# Fitting a minibinder to a DUF3293 protein

The target is a DUF3293 domain-containing protein from Alteromonadaceae: MTSVWQLYKDTVFILKQPVSAHLNFAIITACNPNGVILNHSENSLKDKMLQSDILSLNVPYRSITGCSANFCHKEKSWIVAIEKAEAIKLADKYQQNAIFWVEANQLYLTPCRLMAEMYQEEFIGLFNQRIKLSMSEVAY

The starting design is an 85-residue minibinder: MKSKVKQVLQFFGIDESNDDSVPNVDFEEAYVKKPKKSGGGDTVSVVFVNDDGDYLSAPMSPESAKELLKILRRLLRRRRRRRRR

Predicted structure:
Amino acid sequence: MTSVWQLYKDTVFILKQPVSAHLNFAIITACNPNGVILNHSENSLKDKMLQSDILSLNVPYRSITGCSANFCHKEKSWIVAIEKAEAIKLADKYQQNAIFWVEANQLYLTPCRLMAEMYQEEFIGLFNQRIKLSMSEVAY
Amino acid sequence: MKSKVKQVLQFFGIDESNDDSVPNVDFEEAYVKKPKKSGGGDTVSVVFVNDDGDYLSAPMSPESAKELLKILRRLLRRRRRRRRR
């Protein structure tokens, strides 16, 4: 059986617009706390709660979608320009197992409190190689 | 250009230096918001939103906010001209 950690390592991200390769940020979700799959309405409520918390931090943020490698699960998430420790703290509030940390295009899987005794932060590849841009027409 | 303005533009993928580029930011408005808490600080936040729910609300000096708003409003004017054609 594939571990939850191994499933996260294969995550792909869907964006409509690229992000500069020089930036540092966290990717955080409120969906599916404890890894328990919730319905769309429950996850939408948690996503709005997380967005409200991010707004109160008064920092730049953008929407992003995390997608499992088998495409069975998509999780609404946020790119947030905050310190890694603050991102972990925020994700812990939403009972998340891990966050993604991006440091100058390097993508890390970083455990939150629930998994920190079992796992250490792990480099999992380049962020720009994990992105699928939207297939909609983009005006240049 | 002030450092804070540059950081914000980079976060949202805005290339102000290339007038011929198609804007890769899809936003409808931008404005300045004063923080709710009163205090000794003289900072404001520039706010914009787009269809994806992206949001900029970062404290900066009024001078930086003016600079950023000028850039964002110029981009909105370019988009309106393109849509009319």
């Amino acid at each position: 059986m594939t571990s939850v950690w191994q499933l996260y390592k294969d995550t792909v991200f869907i964006l409509k617009q690229p992000v500069s390769a020089h930036l540092n940020f966290a990717i955080i979700t409120a969906c599916n706390p404890n890894g328990v799959i919730l319905n769309h309405s429950e996850n939408s409520l948690k996503d709005k709660m997380l967005q409200s918390d991010i707004l109160s931090l008064n920092v730049p943020y953008r929407s992003i979608t995390g997608c499992s490698a088998n495409f069975c699960h998509k999780e609404k998430s946020w790119i947030v320009a905050i310190e890694k420790a603050e991102a972990i703290k925020l994700a812990d509030k939403y009972q998340q197992n891990a966050i993604f940390w991006v440091e100058a295009n390097q993508l890390y899987l970083t455990p939150c409190r629930l998994m920190a005794e079992m796992y250490q932060e792990e480099f999992i590849g380049l962020f720009n190689q994990r992105i699928k841009l939207s297939m909609s027409e983009v005006a240049y | 250009m002030k450092s804070k303005v540059k950081q914000v533009l980079q976060f949202f993928g805005i290339d102000e230096s290339n007038d011929d580029s198609v804007p890769n930011v899809d936003f409808e408005e931008a404005y300045v918001k004063k923080p709710k808490k009163s205090g000794g600080g003289d900072t404001v936040s520039v706010v914009f939103v787009n269809d994806d729910g992206d949001y900029l609300s970062a404290p900066m000096s009024p001078e930086s906010a003016k600079e950023l708003l000028k850039i964002l409003r110029r981009l909105l004017r370019r988009r309106r001209r393109r849509r009319r054609r």

The site on the target includes a strand running through Tyr61, Arg62 and Ser63, with Pro60 leading into it. Trp78 and Ile79 contribute more strand surface, and a loop carries Lys16, Gln17, Ser20 and Leu23.

All structures and outcomes here are computed rather than measured, so real binding may differ. Every swap is in the binder, and each mutant is compared with the parent sequence, the best design so far. We begin with a parent that the model cannot place reliably on the target.

## The binder's first helix and third strand

Is swapping phenylalanine 11 to alanine, along with aspartate 26 to arginine, a gain, a loss or neutral?

Result: A predicted loss. The helix gives up an aromatic ring and a loop reverses a charge. Neither design docks convincingly, so contacts cannot tell us which swap matters.

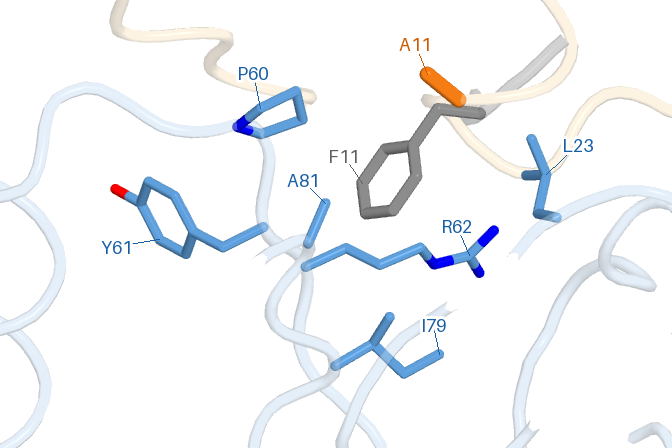
Phenylalanine 11 to alanine near target Pro60, Tyr61, Arg62 and Ile79, with the old side chain gray, the new one orange and target residues blue. The close-ups each come from a single predicted structure, whose polar contacts are dashed; the discussion ignores those that don't recur across predictions.

Could tyrosine 55 to tryptophan weaken the interaction?

Result: Yes, it likely does. This puts a larger ring system on the third strand and removes a hydroxyl, but the binder's placement remains too uncertain to explain the decline.

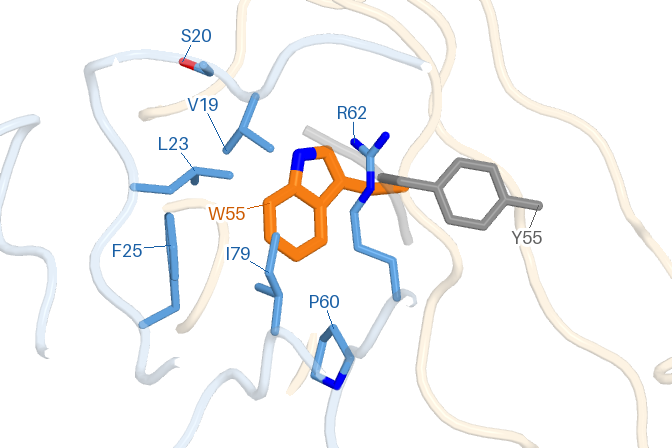
Tyrosine 55 to tryptophan near target Leu23, Pro60 and Arg62, with the old binder overlaid on the new pose.

Would skipping phenylalanine 11 to arginine mean missing a better binder?

Result: No, predicted binding declines. A flexible, charged side chain replaces a hydrophobic ring in the first helix. The loss of that ring may matter, though there are no dependable contacts to check.

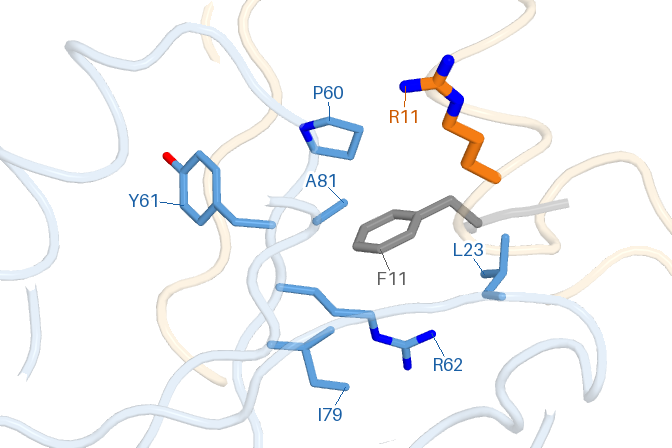
Phenylalanine 11 to arginine near target Pro60, Tyr61, Arg62 and Ile79.

Is binding lost with phenylalanine 12 to arginine?

Result: Yes, it is expected to weaken. The same trade of ring for charge, one residue along the helix, also leaves the binder without a settled position.

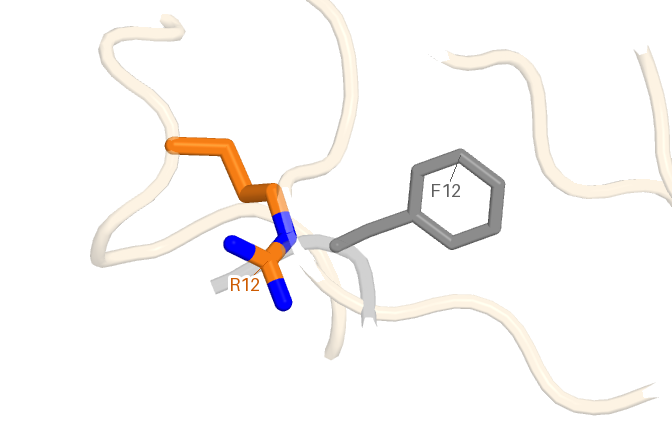
Phenylalanine 12 to arginine, with the old binder overlaid on the new pose and no target residue near enough to draw.

Do phenylalanine 11 to tyrosine and alanine 58 to serine together bring a gain, a loss or no change?

Result: A computed loss. Each swap adds a hydroxyl, one on the helix and one on the third strand. Hydroxyls are costly to bury without a partner, but the docking is too unclear to show whether that applies.

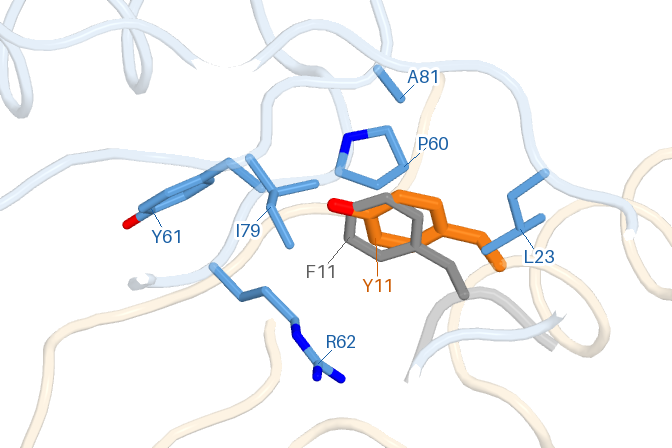
Phenylalanine 11 to tyrosine near target Leu23, Pro60, Arg62 and Ile79.

Might phenylalanine 11 to serine weaken the interaction?

Result: Yes, it probably does. The mutant still has no reliable placement. Since small, polar serine and long, charged arginine both fall short, position 11 may prefer a hydrophobic ring.

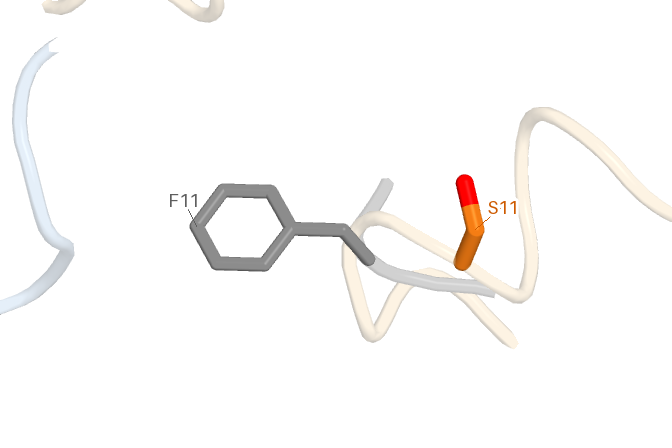
Phenylalanine 11 to serine, with the old binder overlaid on the new pose and no target residue within drawing range.

Would we miss a better binder by passing over phenylalanine 11 to arginine combined with valine 22 to leucine?

Result: No, modelled binding falls. A slightly larger hydrophobic residue in the loop does not make up for Arg11, and the docking stays unresolved.

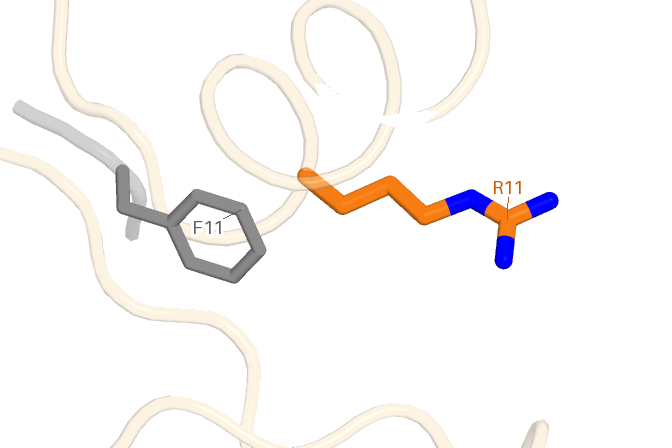
Phenylalanine 11 to arginine, with the old binder overlaid on the new pose and no target residue close by.

Does binding suffer with phenylalanine 11 to tyrosine plus aspartate 54 to asparagine?

Result: Yes, it is predicted to decline. The second swap removes a negative charge from the third strand. Both Tyr11 mutants trail the parent, but each carries another swap and neither yields trustworthy contacts.

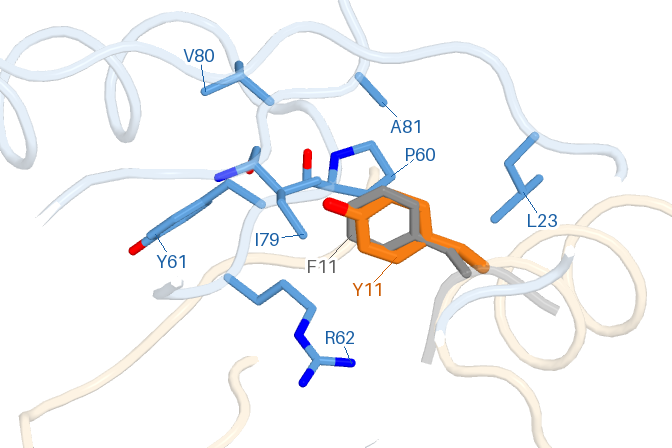
Phenylalanine 11 to tyrosine near target Pro60, Tyr61, Arg62 and Ala81.

## The loop after the helix and the binder's strands

Is asparagine 18 to alanine a gain, a loss or neutral?

Result: A predicted gain, and this mutant becomes the parent sequence. The binder now takes up a definite position, with its third strand hydrogen-bonded to the target's strand at Ser63. Ala18 itself makes no consistent contact with the target, so the effect is presumably indirect, perhaps through the shape of its loop.

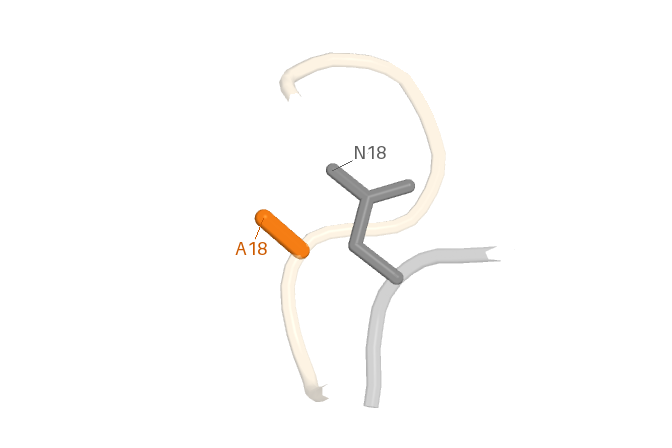
Asparagine 18 to alanine, with no target residue near enough to draw.

Could lysine 33 to alanine, paired with tyrosine 55 to histidine, weaken the interaction?

Result: Yes, it likely weakens it greatly. In the parent, Tyr55 rests against target Tyr61 and Trp78 and makes backbone hydrogen bonds with Ser63, while Lys33 has no lasting target contact. The mutant no longer docks reliably. Histidine's smaller, more polar ring may suit that aromatic patch poorly, though Ala33 could also contribute.

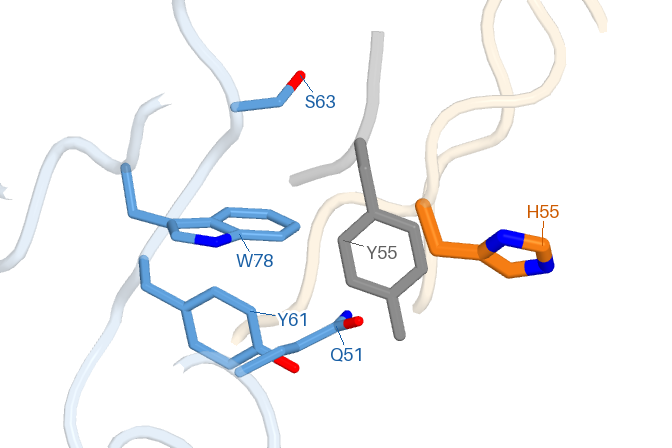
Tyrosine 55 to histidine near target Gln51, Tyr61, Ser63 and Trp78.

Would leaving out lysine 33 to proline cost us a better binder?

Result: No, predicted binding drops sharply. The defined pose disappears, although Lys33 has no regular target contact to lose. Proline lacks a backbone NH and restricts the chain, so it plausibly disrupts the binder's first strand.

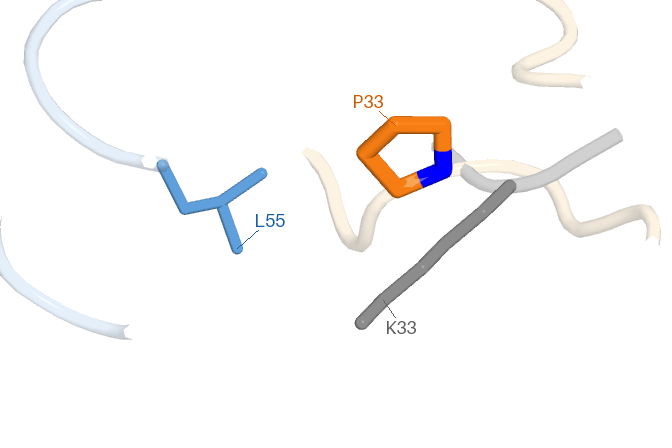
Lysine 33 to proline near target Leu55, with the mutant overlaid on the parent's pose.

## Along the target's strand and neighboring loop

Is binding lost with glutamine 10 to aspartate and leucine 56 to alanine?

Result: No, it is expected to improve, and both swaps join the parent sequence. Gln10, in the helix, lies against target Ser20 and Leu23 and shares a backbone hydrogen bond with Ser20. Asp10 makes just a hydrogen bond to Ser20. On the third strand, Ala56 touches target Arg62 as leucine does. Aspartate suits a serine partner, and alanine may ease crowding, but neither swap can take the credit alone.

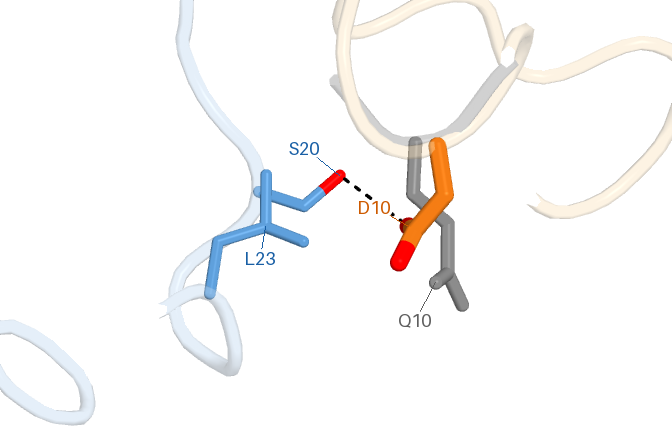
Glutamine 10 to aspartate beside target Ser20 and Leu23.

Do asparagine 24 to methionine and tyrosine 55 to alanine add up to a gain, a loss or no change?

Result: A large computed loss. The parent's Asn24, in a loop, has a backbone hydrogen bond with target Gln17, and its Tyr55 sits against target Tyr61 and Trp78. The mutant's position becomes uncertain. A methyl group cannot cover the surface that the ring does, which is a plausible cause, though Met24 may share the blame.

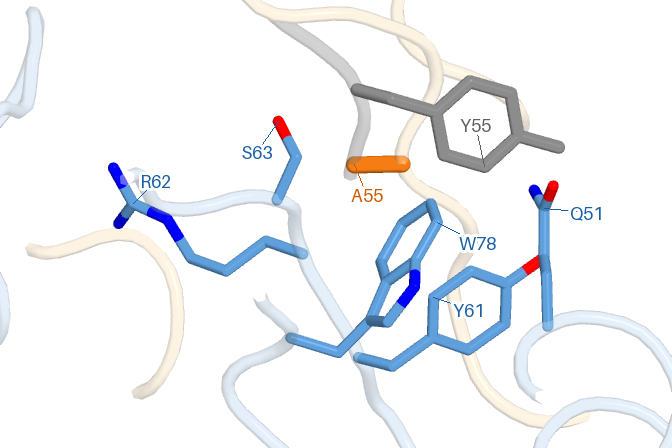
Tyrosine 55 to alanine near target Tyr61, Arg62, Ser63 and Trp78.

Could aspartate 10 to leucine with tyrosine 55 to lysine weaken the interaction?

Result: Yes, probably by a wide margin. Leucine has no side-chain group to hydrogen-bond with target Ser20, and lysine offers target Tyr61 and Trp78 a flexible, charged chain in place of a flat ring. Either could explain why the binder no longer settles on the site.

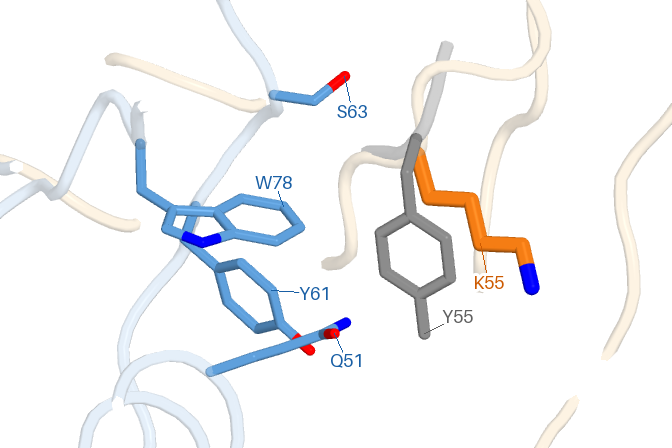
Tyrosine 55 to lysine near target Tyr61, Ser63 and Trp78, with the mutant overlaid on the parent's pose.

Would skipping alanine 56 to tryptophan plus serine 57 to tyrosine mean missing a better binder?

Result: No, modelled binding falls steeply. Ala56 touches only target Arg62, whereas Trp56 also reaches Pro60, Tyr61 and Ile79. Tyr57 keeps serine's backbone hydrogen bond and contact with target Tyr61. However, the binder shifts, and its Phe11 loses contact with Tyr61 and Arg62, including a backbone hydrogen bond to Arg62. Trp56 may be competing with Phe11 for the same surface, though Tyr57's part cannot be separated out.

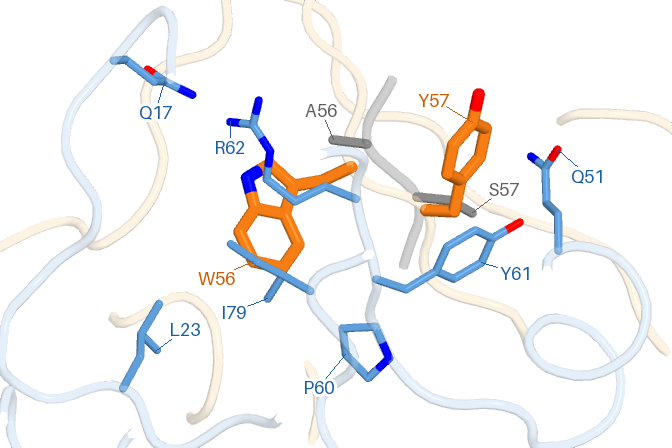
Alanine 56 to tryptophan and serine 57 to tyrosine near target Pro60, Tyr61, Arg62 and Ile79.

Does binding suffer with alanine 56 to tyrosine?

Result: Yes, a severe decline is predicted. Alanine fits against target Arg62, but with tyrosine the model cannot place the binder securely. This single swap supports the idea that position 56 has room for alanine or leucine but not for a large, rigid ring.

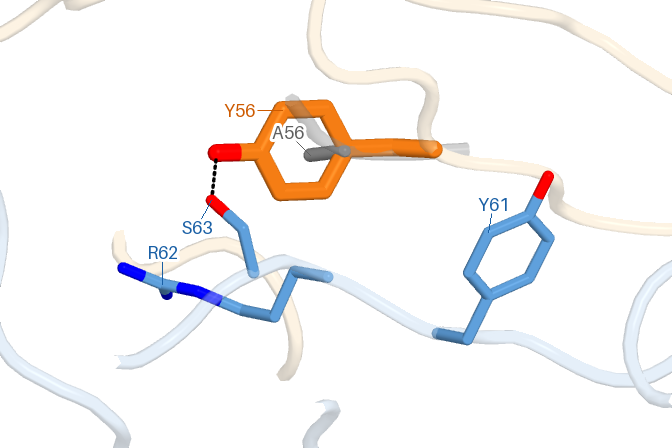
Alanine 56 to tyrosine beside target Tyr61, Arg62 and Ser63.

In the current parent, is tyrosine 55 to tryptophan a gain, a loss or neutral?

Result: A large predicted loss. Tyrosine's contacts with target Tyr61, Trp78 and Ser63 give way to an ill-defined pose. With no second swap involved, this suggests that being aromatic is not enough, and that tyrosine's shape or hydroxyl matters.

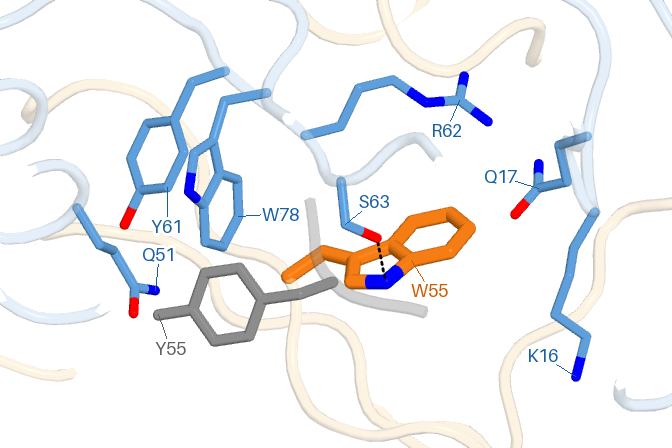
Tyrosine 55 to tryptophan near target Gln51, Tyr61, Ser63 and Trp78.

Might aspartate 26 to alanine weaken the interaction?

Result: Unlikely; it is predicted to strengthen it, and the swap is kept. Asp26 only grazes target Lys16 and Gln17, with no salt bridge to the lysine. Ala26 nestles against both and makes a backbone hydrogen bond with Gln17, while binder Gly53 gains one with target Ser63. A small, uncharged residue probably lets this loop approach more closely.

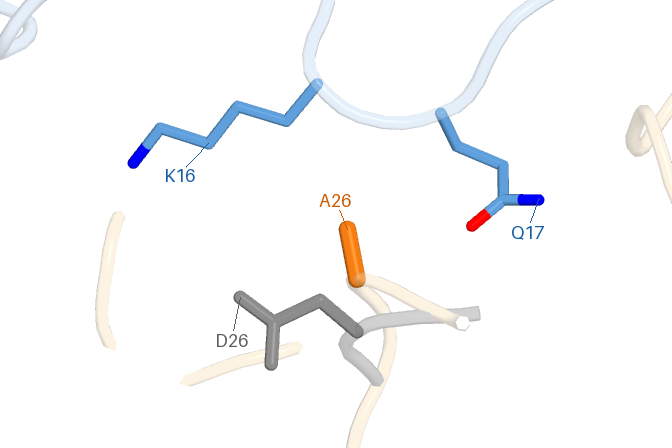
Aspartate 26 to alanine beside target Lys16 and Gln17.

## The whole interface

The best design overall carries glutamine 10 to aspartate, asparagine 18 to alanine, aspartate 26 to alanine and leucine 56 to alanine. Its interface is modelled with confidence, and it is predicted to bind far better than the start.

Its sequence is: MKSKVKQVLDFFGIDESADDSVPNVAFEEAYVKKPKKSGGGDTVSVVFVNDDGDYASAPMSPESAKELLKILRRLLRRRRRRRRR

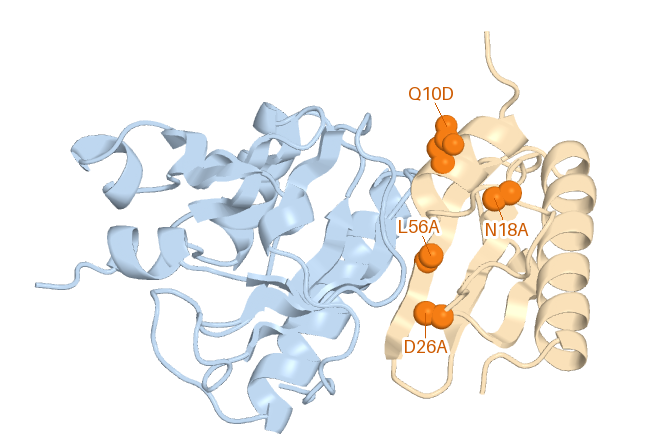
The final complex, with the target pale blue, the binder pale orange and side chains that differ from the start as orange spheres.

So what does this target want? The predictions favor a binder strand paired with the target's own, through backbone hydrogen bonds from binder Tyr55 to Ser63 and from binder Ser57 to Tyr61. Position 55 does best as tyrosine, lying against target Tyr61 and Trp78. Position 56 favors a modest side chain beside target Arg62, and binder Ala58 and Pro59 continue the contact along target Pro60.

From the helix, the predictions favor phenylalanine at 11, covering target Pro60, Tyr61, Arg62 and Ile79. Binder Phe11 and Phe12 also make backbone hydrogen bonds with Arg62, although swaps at both were tried only before the binder had a clear pose.

At the target's loop, binder Asp52 and Asp54 form salt bridges with Lys16, while Gly13, Ala26 and Phe27 meet Gln17. Alanine is favored at 26 and, away from the contacts, at 18. Aspartate at 10 is supported only together with Ala56.

The predictions argue against replacing Tyr55 or either helix phenylalanine, putting a bulky ring at 56, or placing proline in the strand at 33.